# Mutating a two-helix minibinder at a dUTPase surface

An arginine stands out from a strand of this target, its positive charge flanked by largely nonpolar surface. The target is a probable deoxyuridine 5'-triphosphate nucleotidohydrolase, and the binder is a 64-residue pair of helices. The structures are computed, and every effect on binding is a judgment drawn from those models, with nothing measured.

Target: MTALSKKEIKNLILEKELVADYIDLDTQLQPNGFDCTLRKVARISGTAKIDFDNSERVLPEVEEIEFENEWVFLEKGYYRVYLNEVVRIPEDMMALARPRSSLIRAGANVLTAVWDAGYIGRSEVGLVVYNENGIYLKRNARIVQLVFFRLDDRTEGYSGIYSGENL

Starting binder: RHEDREELIELYEEFQAQFQEAFEEFFENPDGGDEEALEKLYEEYEEAWEAFMQALEELRKKRQ

Predicted structure:
């Protein structure tokens, strides 16, 4: 299991659309990852139910926070953020995320699940703002870096409720 | 078999938990806006990420 290099990520983007709907390939492509960009932000407004087998699962309602003059101001709290990029994870790969360094320095962090083999969609990540003064995020700001890993064993493709999400 | 996936996720979750604790402690401090202290928090994050990546490399060597 190895992390993909910049060259490997670029080749998979061009040949297999590993990442699509990016704004600028050269800026977003990093030595060992790909920077994804902010499409929209929401707060959670409804309750949720989480169970063992998803038979009683209820996902919460969200309320979008609109950009004003291309900026959104976020007070201390938890938010759901939506990315511009479509990600297509091959059957022999997976991905993880890390926050952009500027986001950490601004007093915020991202909370992510994993991107499983076979996942296709525009992703959502959690954003936690700890800065008591809040932060401003611009539309299309680079906020999270995906790091891709090639697995030695193939896994069954992703088929959960998030397959094709936000398409 | 999904051993690579499970090992990767376990290591990643350990990295996230360690950093999250440090991150929360830092910003619960009234001085949490100090530029020097923020740089130290970022350095702790980078050290944790590097440790995670090193643990993955060690797992890769075991599978050779």
């Amino acid at each position: 299991m190895t992390a993909l290099s910049k060259k490997e990520i670029k080749n998979l983007i061009l040949e297999k659309e590993l990442v699509a709907d990016y704004i600028d390939l050269d800026t977003q492509l990093q030595p060992n990852g790909f920077d994804c960009t902010l499409r929209k932000v929401a707060r959670i407004s409804g309750t949720a139910k989480i169970d063992f087998d998803n038979s009683e699962r209820v996902l919460p309602e969200v309320e979008e926070i609109e950009f004003e003059n291309e900026w959104v101001f976020l007070e201390k709290g938890y938010y759901r953020v939506y990315l511009n990029e479509v990600v297509r994870i091959p059957e022999d790969m997976m991905a993880l995320a890390r926050p952009r360094s500027s986001l950490i320095r601004a007093g915020a962090n991202v909370l992510t699940a994993v991107w499983d083999a076979g996942y296709i969609g525009r992703s959502e990540v959690g954003l936690v703002v700890y800065n008591e003064n809040g932060i401003y995020l611009k539309r299309n700001a680079r906020i999270v870096q995906l790091v891709f890993f090639r697995l030695d064993d193939r896994t069954e493709g992703y088929s959960g409720i998030y397959s094709g999400e936000n398409l | 078999r999904h051993e690579d996936r499970e090992e990767l996720i376990e290591l990643y979750e350990e990295f996230q938990a360690q950093f999250q604790e440090a991150f929360e402690e830092f910003f619960e401090n009234p001085d949490g806006g100090d530029e020097e202290a923020l740089e130290k928090l970022y350095e702790e994050y980078e050290e944790a990420w590097e440790a995670f990546m090193q643990a993955l490399e060690e797992l890769r060597k075991k599978r050779q």

Each candidate is made from, and compared with, the best design so far. Mutations are always in the binder, and the residues they contact belong to the target.

## L8F+F27L+F52Q

Q: Binder L8 lies against target M1, M94, L96 and F149, F27 against G107 and Y130, and F52 against L96. What does L8F+F27L+F52Q do to the complex's predicted strength?

A: It weakens it, and the model cannot place the binder reliably. Added bulk and a polar amide may both suit the greasy L96 patch poorly.

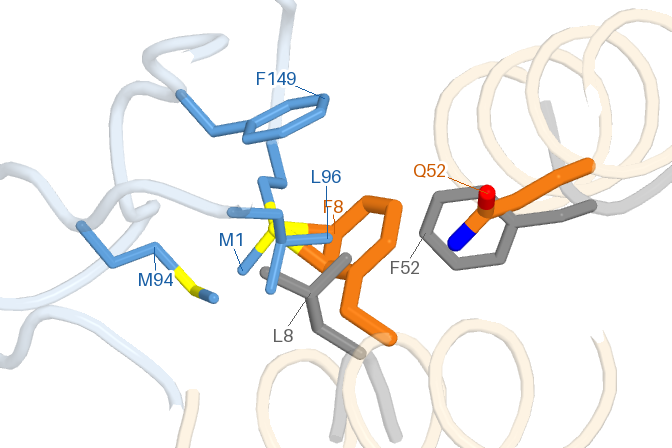
L8F and F52Q beside target M94, L96 and F149, with old side chains gray, new ones orange and target residues blue. Throughout, dashed lines are the polar contacts of just the one model drawn; some don't hold up in repeat predictions, and the text doesn't count them.

## F27M

Q: Binder F27, on helix 1, rests on target G107 and Y130. Would F27M make predicted binding worse or better?

A: Better, and it is carried forward. M27 keeps Y130, and binder D4 gains target L151, although binder Y12 and Q20 lose hydrogen bonds. Flexible methionine may fit this edge more easily than a ring.

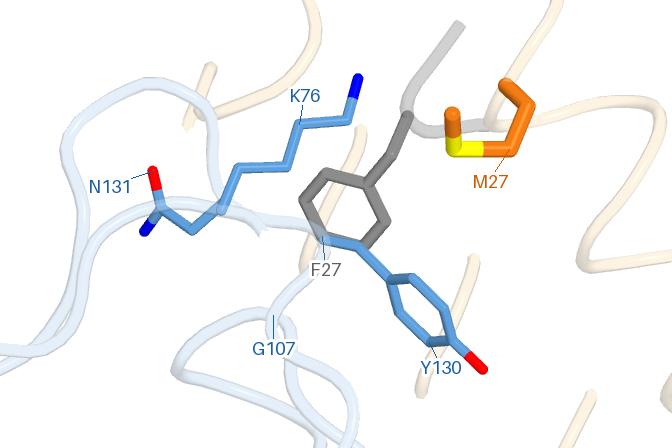
F27M near target G107 and Y130.

## F23I+E39Y+R63W

Q: Binder F23 contacts target Y130, E39 forms a salt bridge with R105, and R63 grazes the region around D152. Is F23I+E39Y+R63W predicted to enhance affinity, reduce it or leave it alone?

A: Reduce it. I23 meets target N109 and Y130, and W63 reaches R154, but Y39 only skims R105. The lost charge pair is a plausible cause.

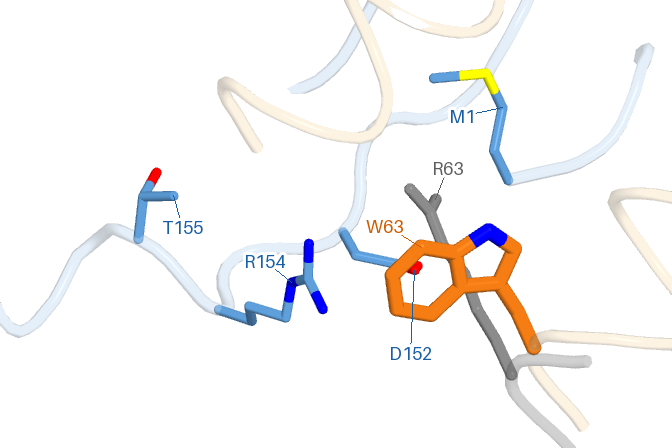
R63W near target D152 and R154.

## E3S+Y12F+E39Y

Q: Binder E3 brushes target T155, Y12 covers L96 and hydrogen-bonds to the A97 backbone, and E39 pairs with R105. Does E3S+Y12F+E39Y do anything to modelled binding?

A: Yes, it weakens it. S3 grazes target D153, F12 keeps L96 but lacks the bonding hydroxyl, and Y39 has no lasting contact. Either lost polar link could be responsible.

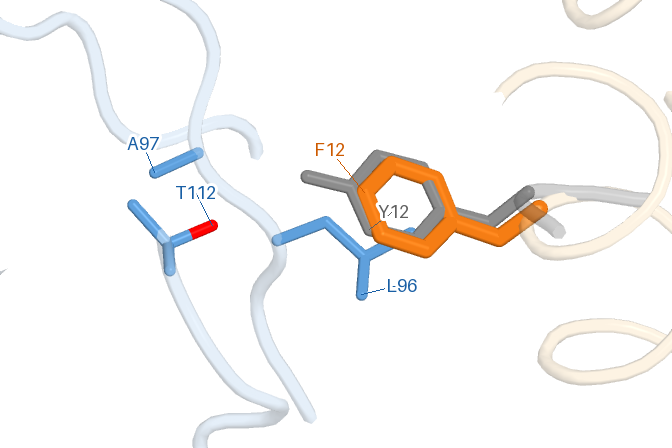
Y12F beside target L96, A97 and T112.

## R5K+G32F+E46Q

Q: Binder R5 touches target M94 and pairs with D116, loop residue G32 skims E132, and E46 pairs with R98. How does R5K+G32F+E46Q rate for predicted affinity?

A: Negative, most likely. K5 keeps both partners and F32 reaches target G107 and N131, while Q46 lets go of R98. That loss may matter, or the loop may need glycine's flexibility.

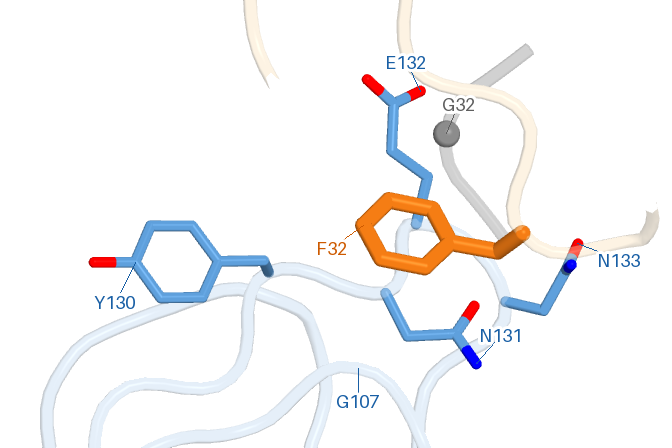
G32F near target G107 and N131.

## E3Y+Y45A+E46Q

Q: Binder E3 brushes target T155, Y45 lies over R98, P99 and I104, and E46 pairs with R98. With E3Y+Y45A+E46Q, would predicted binding suffer?

A: No, it would improve, making this the best design so far. The binder shifts, and Y3 settles against target T2 and F149, its backbone hydrogen-bonding to those of R150 and D152. A45 retains I104, while Q46 only grazes R98. The new strand-like pairing may outweigh the lost salt bridge, though no mutation is tested alone.

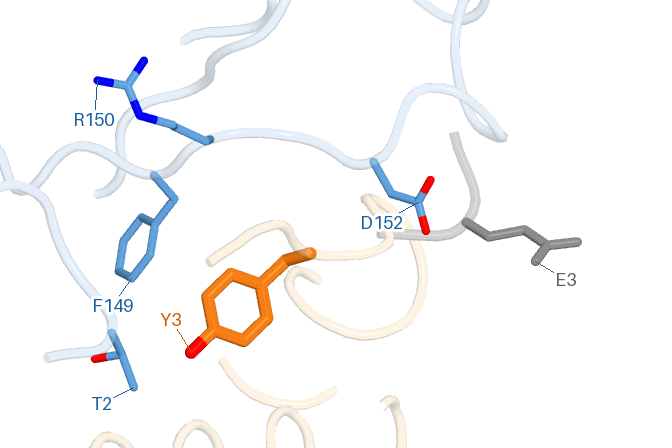
E3Y with target T2, F149, R150 and D152, the old binder laid onto the new pose.

## L8I+Q20I+Q64N

Q: Binder L8 sits against target M94, L96 and F149, Q20 skims N109 and Y130, and Q64 has no lasting contact. How does L8I+Q20I+Q64N change the complex's computed strength?

A: It weakens it. I8 loses target L96, and neither I20 nor N64 holds a contact. Looser packing may contribute in this combination.

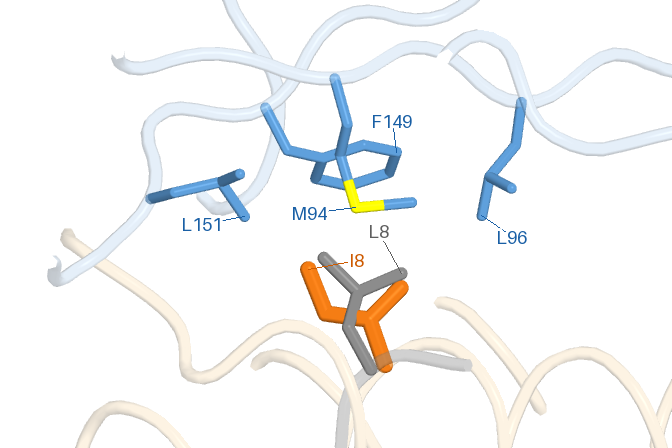
L8I among target M94, L96 and F149.

## Q20I+Y42N+R60F

Q: Binder Q20 skims target N109 and Y130, Y42 lies across S101, I104 and R105, and R60 has no stable partner. Would Q20I+Y42N+R60F make modelled binding worse or better?

A: Much worse. N42 hydrogen-bonds to target S101 and touches R105 but loses I104, while I20 and F60 hold nothing. A small amide probably cannot replace the ring's broad coverage of this target helix.

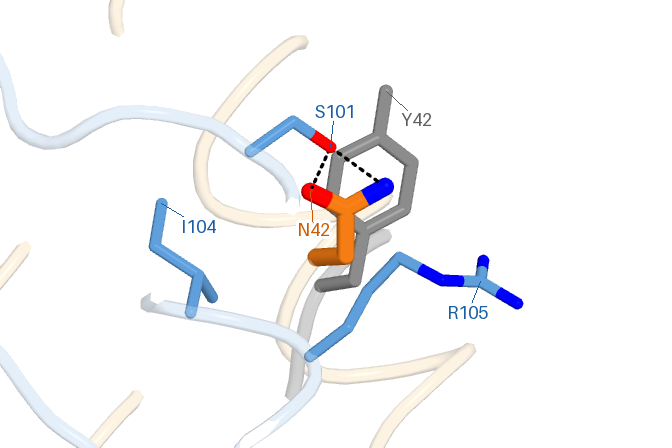
Y42N beside target S101, I104 and R105.

## H2Q+Y3Q+R5Y

Q: Binder H2 and Y3 run along target F149 to D152, with Y3 also touching T2, and R5 pairs with D116 and contacts T155. Which category of predicted affinity change fits H2Q+Y3Q+R5Y?

A: Strongly affinity-reducing, with no dependable placement of the binder. Removing the charge facing target D116 along with the neighbouring rings may unmoor this end.

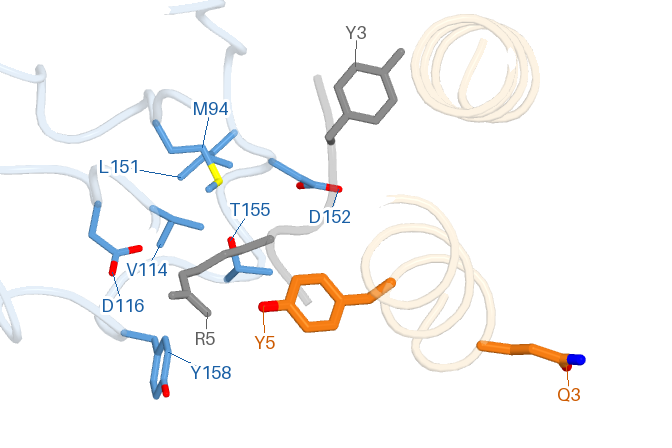
R5Y and Y3Q near target D116, L151 and D152, the variant laid onto the earlier design's pose.

## F19D+F23M+E39L

Q: Binder F19 covers target P99, I104 and N109, F23 covers A108, N109 and Y130, and E39 pairs with R105. Does F19D+F23M+E39L affect computed binding at all?

A: Yes, it weakens it greatly, leaving the binding geometry uncertain. Aspartate is probably costly against a largely nonpolar surface, and leucine cannot form the salt bridge.

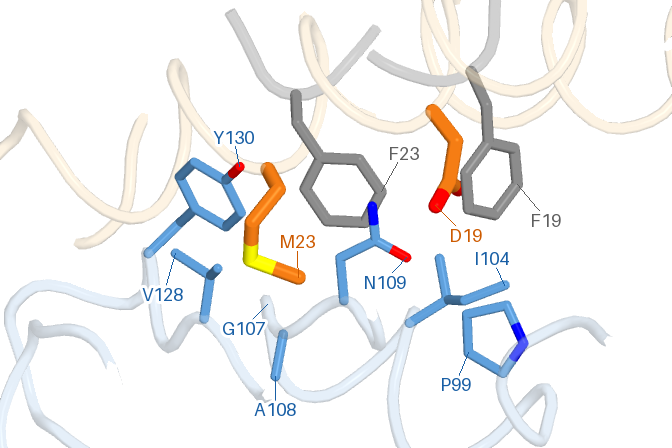
F19D and F23M near target P99, I104, N109 and Y130, the variant laid onto the earlier design's pose.

## L41V

Q: Binder L41, on helix 2, lightly touches target I104 and G107. Is L41V positive, negative or null for predicted affinity?

A: Negative, most likely. V41 still grazes target I104, and binder L38 gains R105. These contacts do not explain the decline.

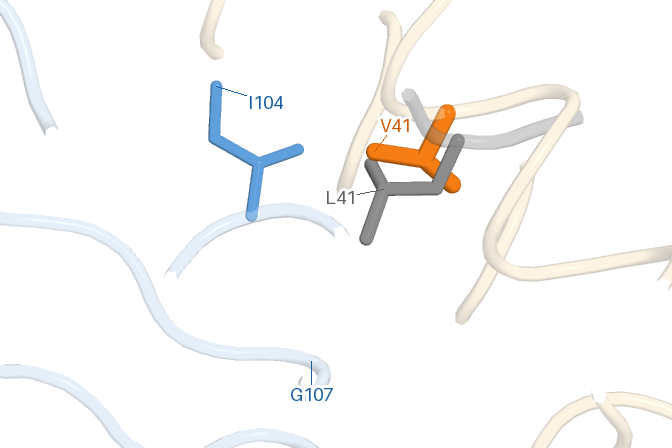
L41V near target I104 and G107.

## Q20F+L41S+L56Y

Q: Binder Q20 skims target N109 and Y130, L41 grazes I104 and G107, and L56 rests on T2 and F149. Would modelled binding suffer from Q20F+L41S+L56Y?

A: Yes, severely, and no trustworthy arrangement emerges. The new rings may crowd the interface, or serine may destabilise helix 2.

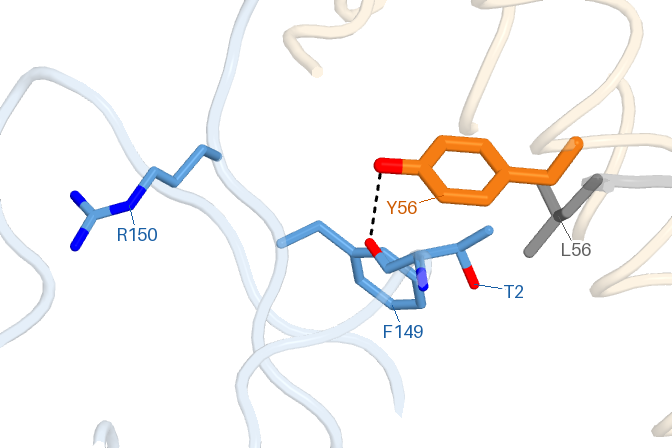
L56Y beside target T2, F149 and R150.

## F23Q+L38M+W49E

Q: Binder F23 covers target A108, N109 and Y130, L38 brushes the stretch around R105, and W49 lies on R98 and V147. What does F23Q+L38M+W49E do to predicted binding strength?

A: It weakens it sharply, and the binder's position becomes unclear. Trading large aromatics for polar side chains probably strips packing from both helices.

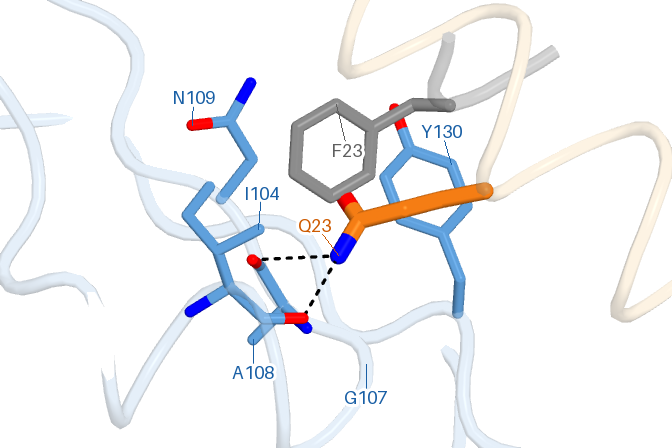
F23Q near target A108, N109 and Y130.

## F15Y+L41V+A45E

Q: Binder F15 grazes target A97, L41 grazes I104 and G107, and A45 touches I104. Would F15Y+L41V+A45E leave predicted binding worse or better?

A: Better, and all three are kept. E45 forms a salt bridge with target R98, both E45 and V41 contact I104, and Y15 skims A97 to P99. Since L41V alone fared worse, the restored charge pair is an attractive, unproven explanation.

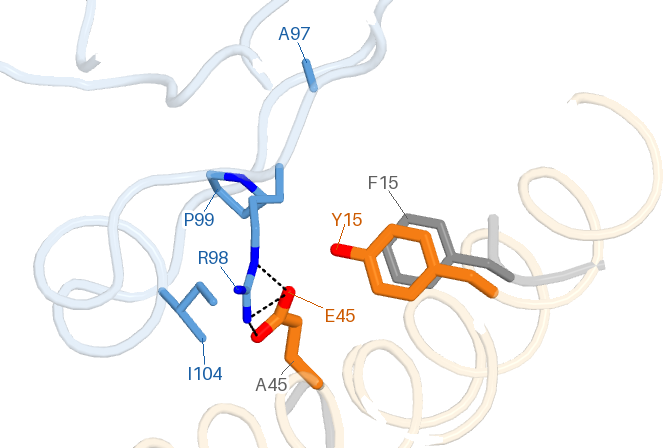
A45E and F15Y beside target A97, R98, P99 and I104.

## E6N+Y12R+L56F

Q: Binder E6 has no lasting contact, Y12 covers target L96 and bonds to the A97 backbone, and L56 meets T2 and F149. How should E6N+Y12R+L56F be classed for predicted affinity?

A: Affinity-reducing. N6 stays free, R12 touches target L96 and V114 and bonds to the T112 backbone instead, and F56 adds M1. Binder Y3 loses T2 and F149, perhaps displaced by the new ring.

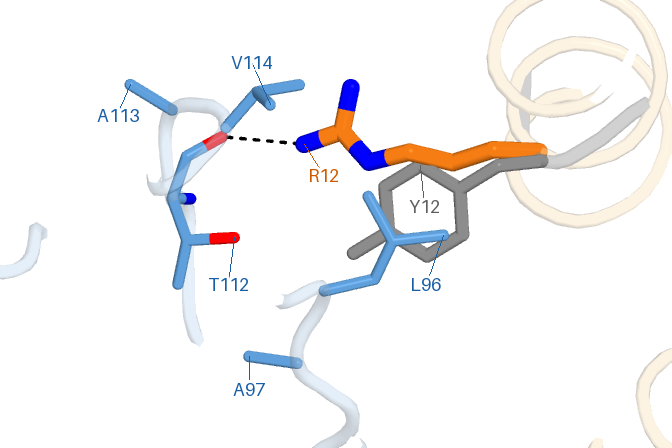
Y12R among target L96, A97, T112 and V114.

## R1H+Y3R+F19I

Q: Binder R1 brushes target R150, Y3 touches T2 and F149 and pairs with the R150 and D152 backbones, and F19 covers P99, I104 and N109. Does R1H+Y3R+F19I change modelled binding?

A: Not really, so the best design so far stays. The binder shifts, with R3 grazing target Y158 and I19 only skimming I104 and N109. New contacts may compensate: H1 meets target L151 and D153, and binder D4 bonds to the D152 backbone.

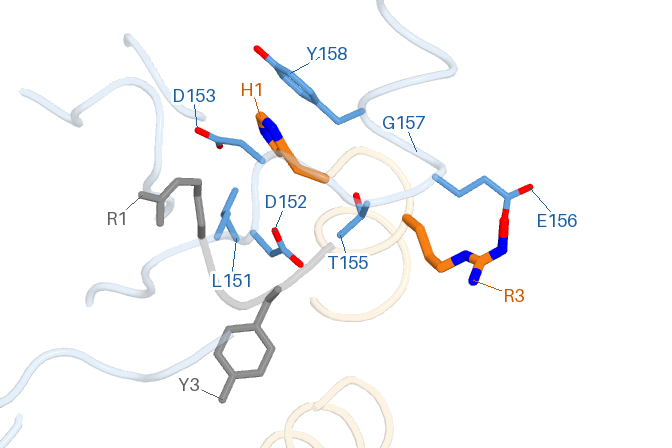
R1H and Y3R near target L151, D153 and Y158, the old binder laid onto the new pose.

## L8I+F19L+L56A

Q: Binder L8 contacts target M94, L96 and F149, F19 covers P99, I104 and N109, and L56 meets T2 and F149. How does L8I+F19L+L56A rate for computed affinity?

A: Positive, most likely, and it is carried forward. I8 keeps all its partners this time, L19 retains target P99 and N109, and A56 withdraws. Binder Q16 gains a bond to the target T112 backbone, and binder R60 reaches M1. Smaller side chains may together allow closer seating.

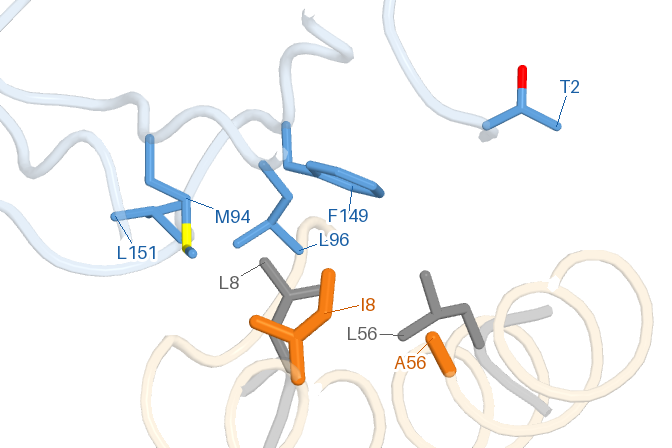
L8I and L56A near target T2, M94, L96 and F149.

## I8M+E39Q+E45Q

Q: Binder I8 contacts target M94, L96 and F149, E39 pairs with R105, and E45 pairs with R98 while touching I104. Would I8M+E39Q+E45Q hurt predicted binding?

A: Yes, it would. M8 loses target L96, Q39 only hydrogen-bonds to R105, and Q45 keeps just I104. Neutral amides are probably weaker partners for these arginines.

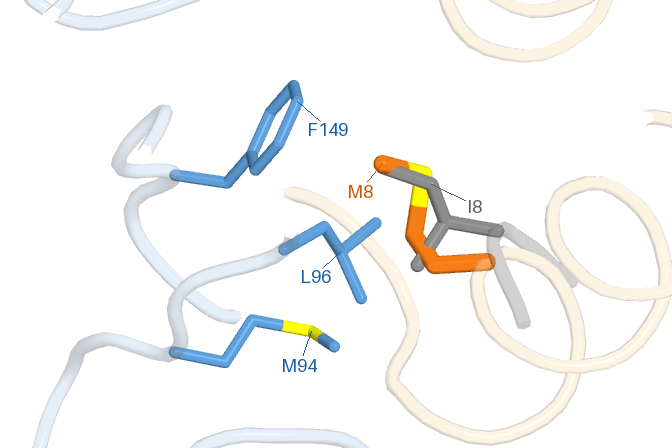
I8M beside target M94, L96 and F149.

## The resulting design

The overall best is the L8I+F19L+L56A candidate. Relative to the start it carries E3Y+L8I+F15Y+F19L+F27M+L41V+Y45E+E46Q+L56A, and it is predicted to bind far better, with a confidently modelled interface.

Final binder: RHYDREEIIELYEEYQAQLQEAFEEFMENPDGGDEEALEKVYEEEQEAWEAFMQAAEELRKKRQ

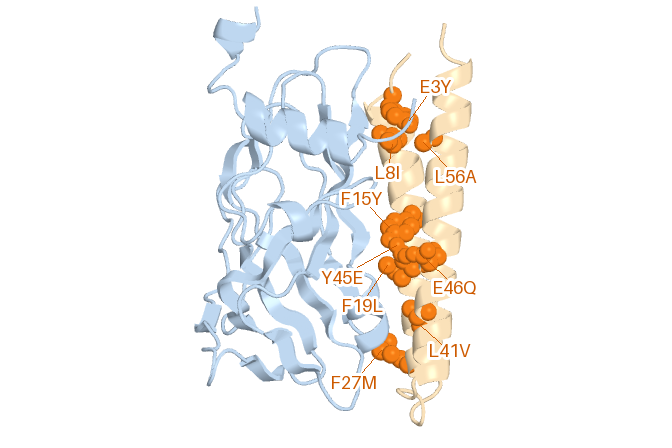
The final complex, with the target pale blue, the binder pale orange and side chains that differ from the start as orange spheres.

## What the target wants

The predictions favor nonpolar cover for target M94, L96 and F149, supplied by binder I8, I9, F52 and M53. They also favor binder Y12, whose ring covers target L96 while its hydroxyl can bond to the A97 backbone. Large aromatics at binder positions 23, 42 and 49 span target Y130, the R105 helix and R98, respectively, with leaner L19 and M27 alongside.

The favored charge pairs are binder E39 with target R105, E45 with R98, and R5 with D116. Binder Y3 pairs with the target backbone at R150 and D152, though another arrangement of that end does about as well.

The models argue against neutralising E39, making the main aromatics small and polar, or adding rings at binder positions 8 and 56. These lessons come from combined mutations and remain inferences. Context matters too: L8I, L41V and E46Q each appear in both improved and worsened candidates.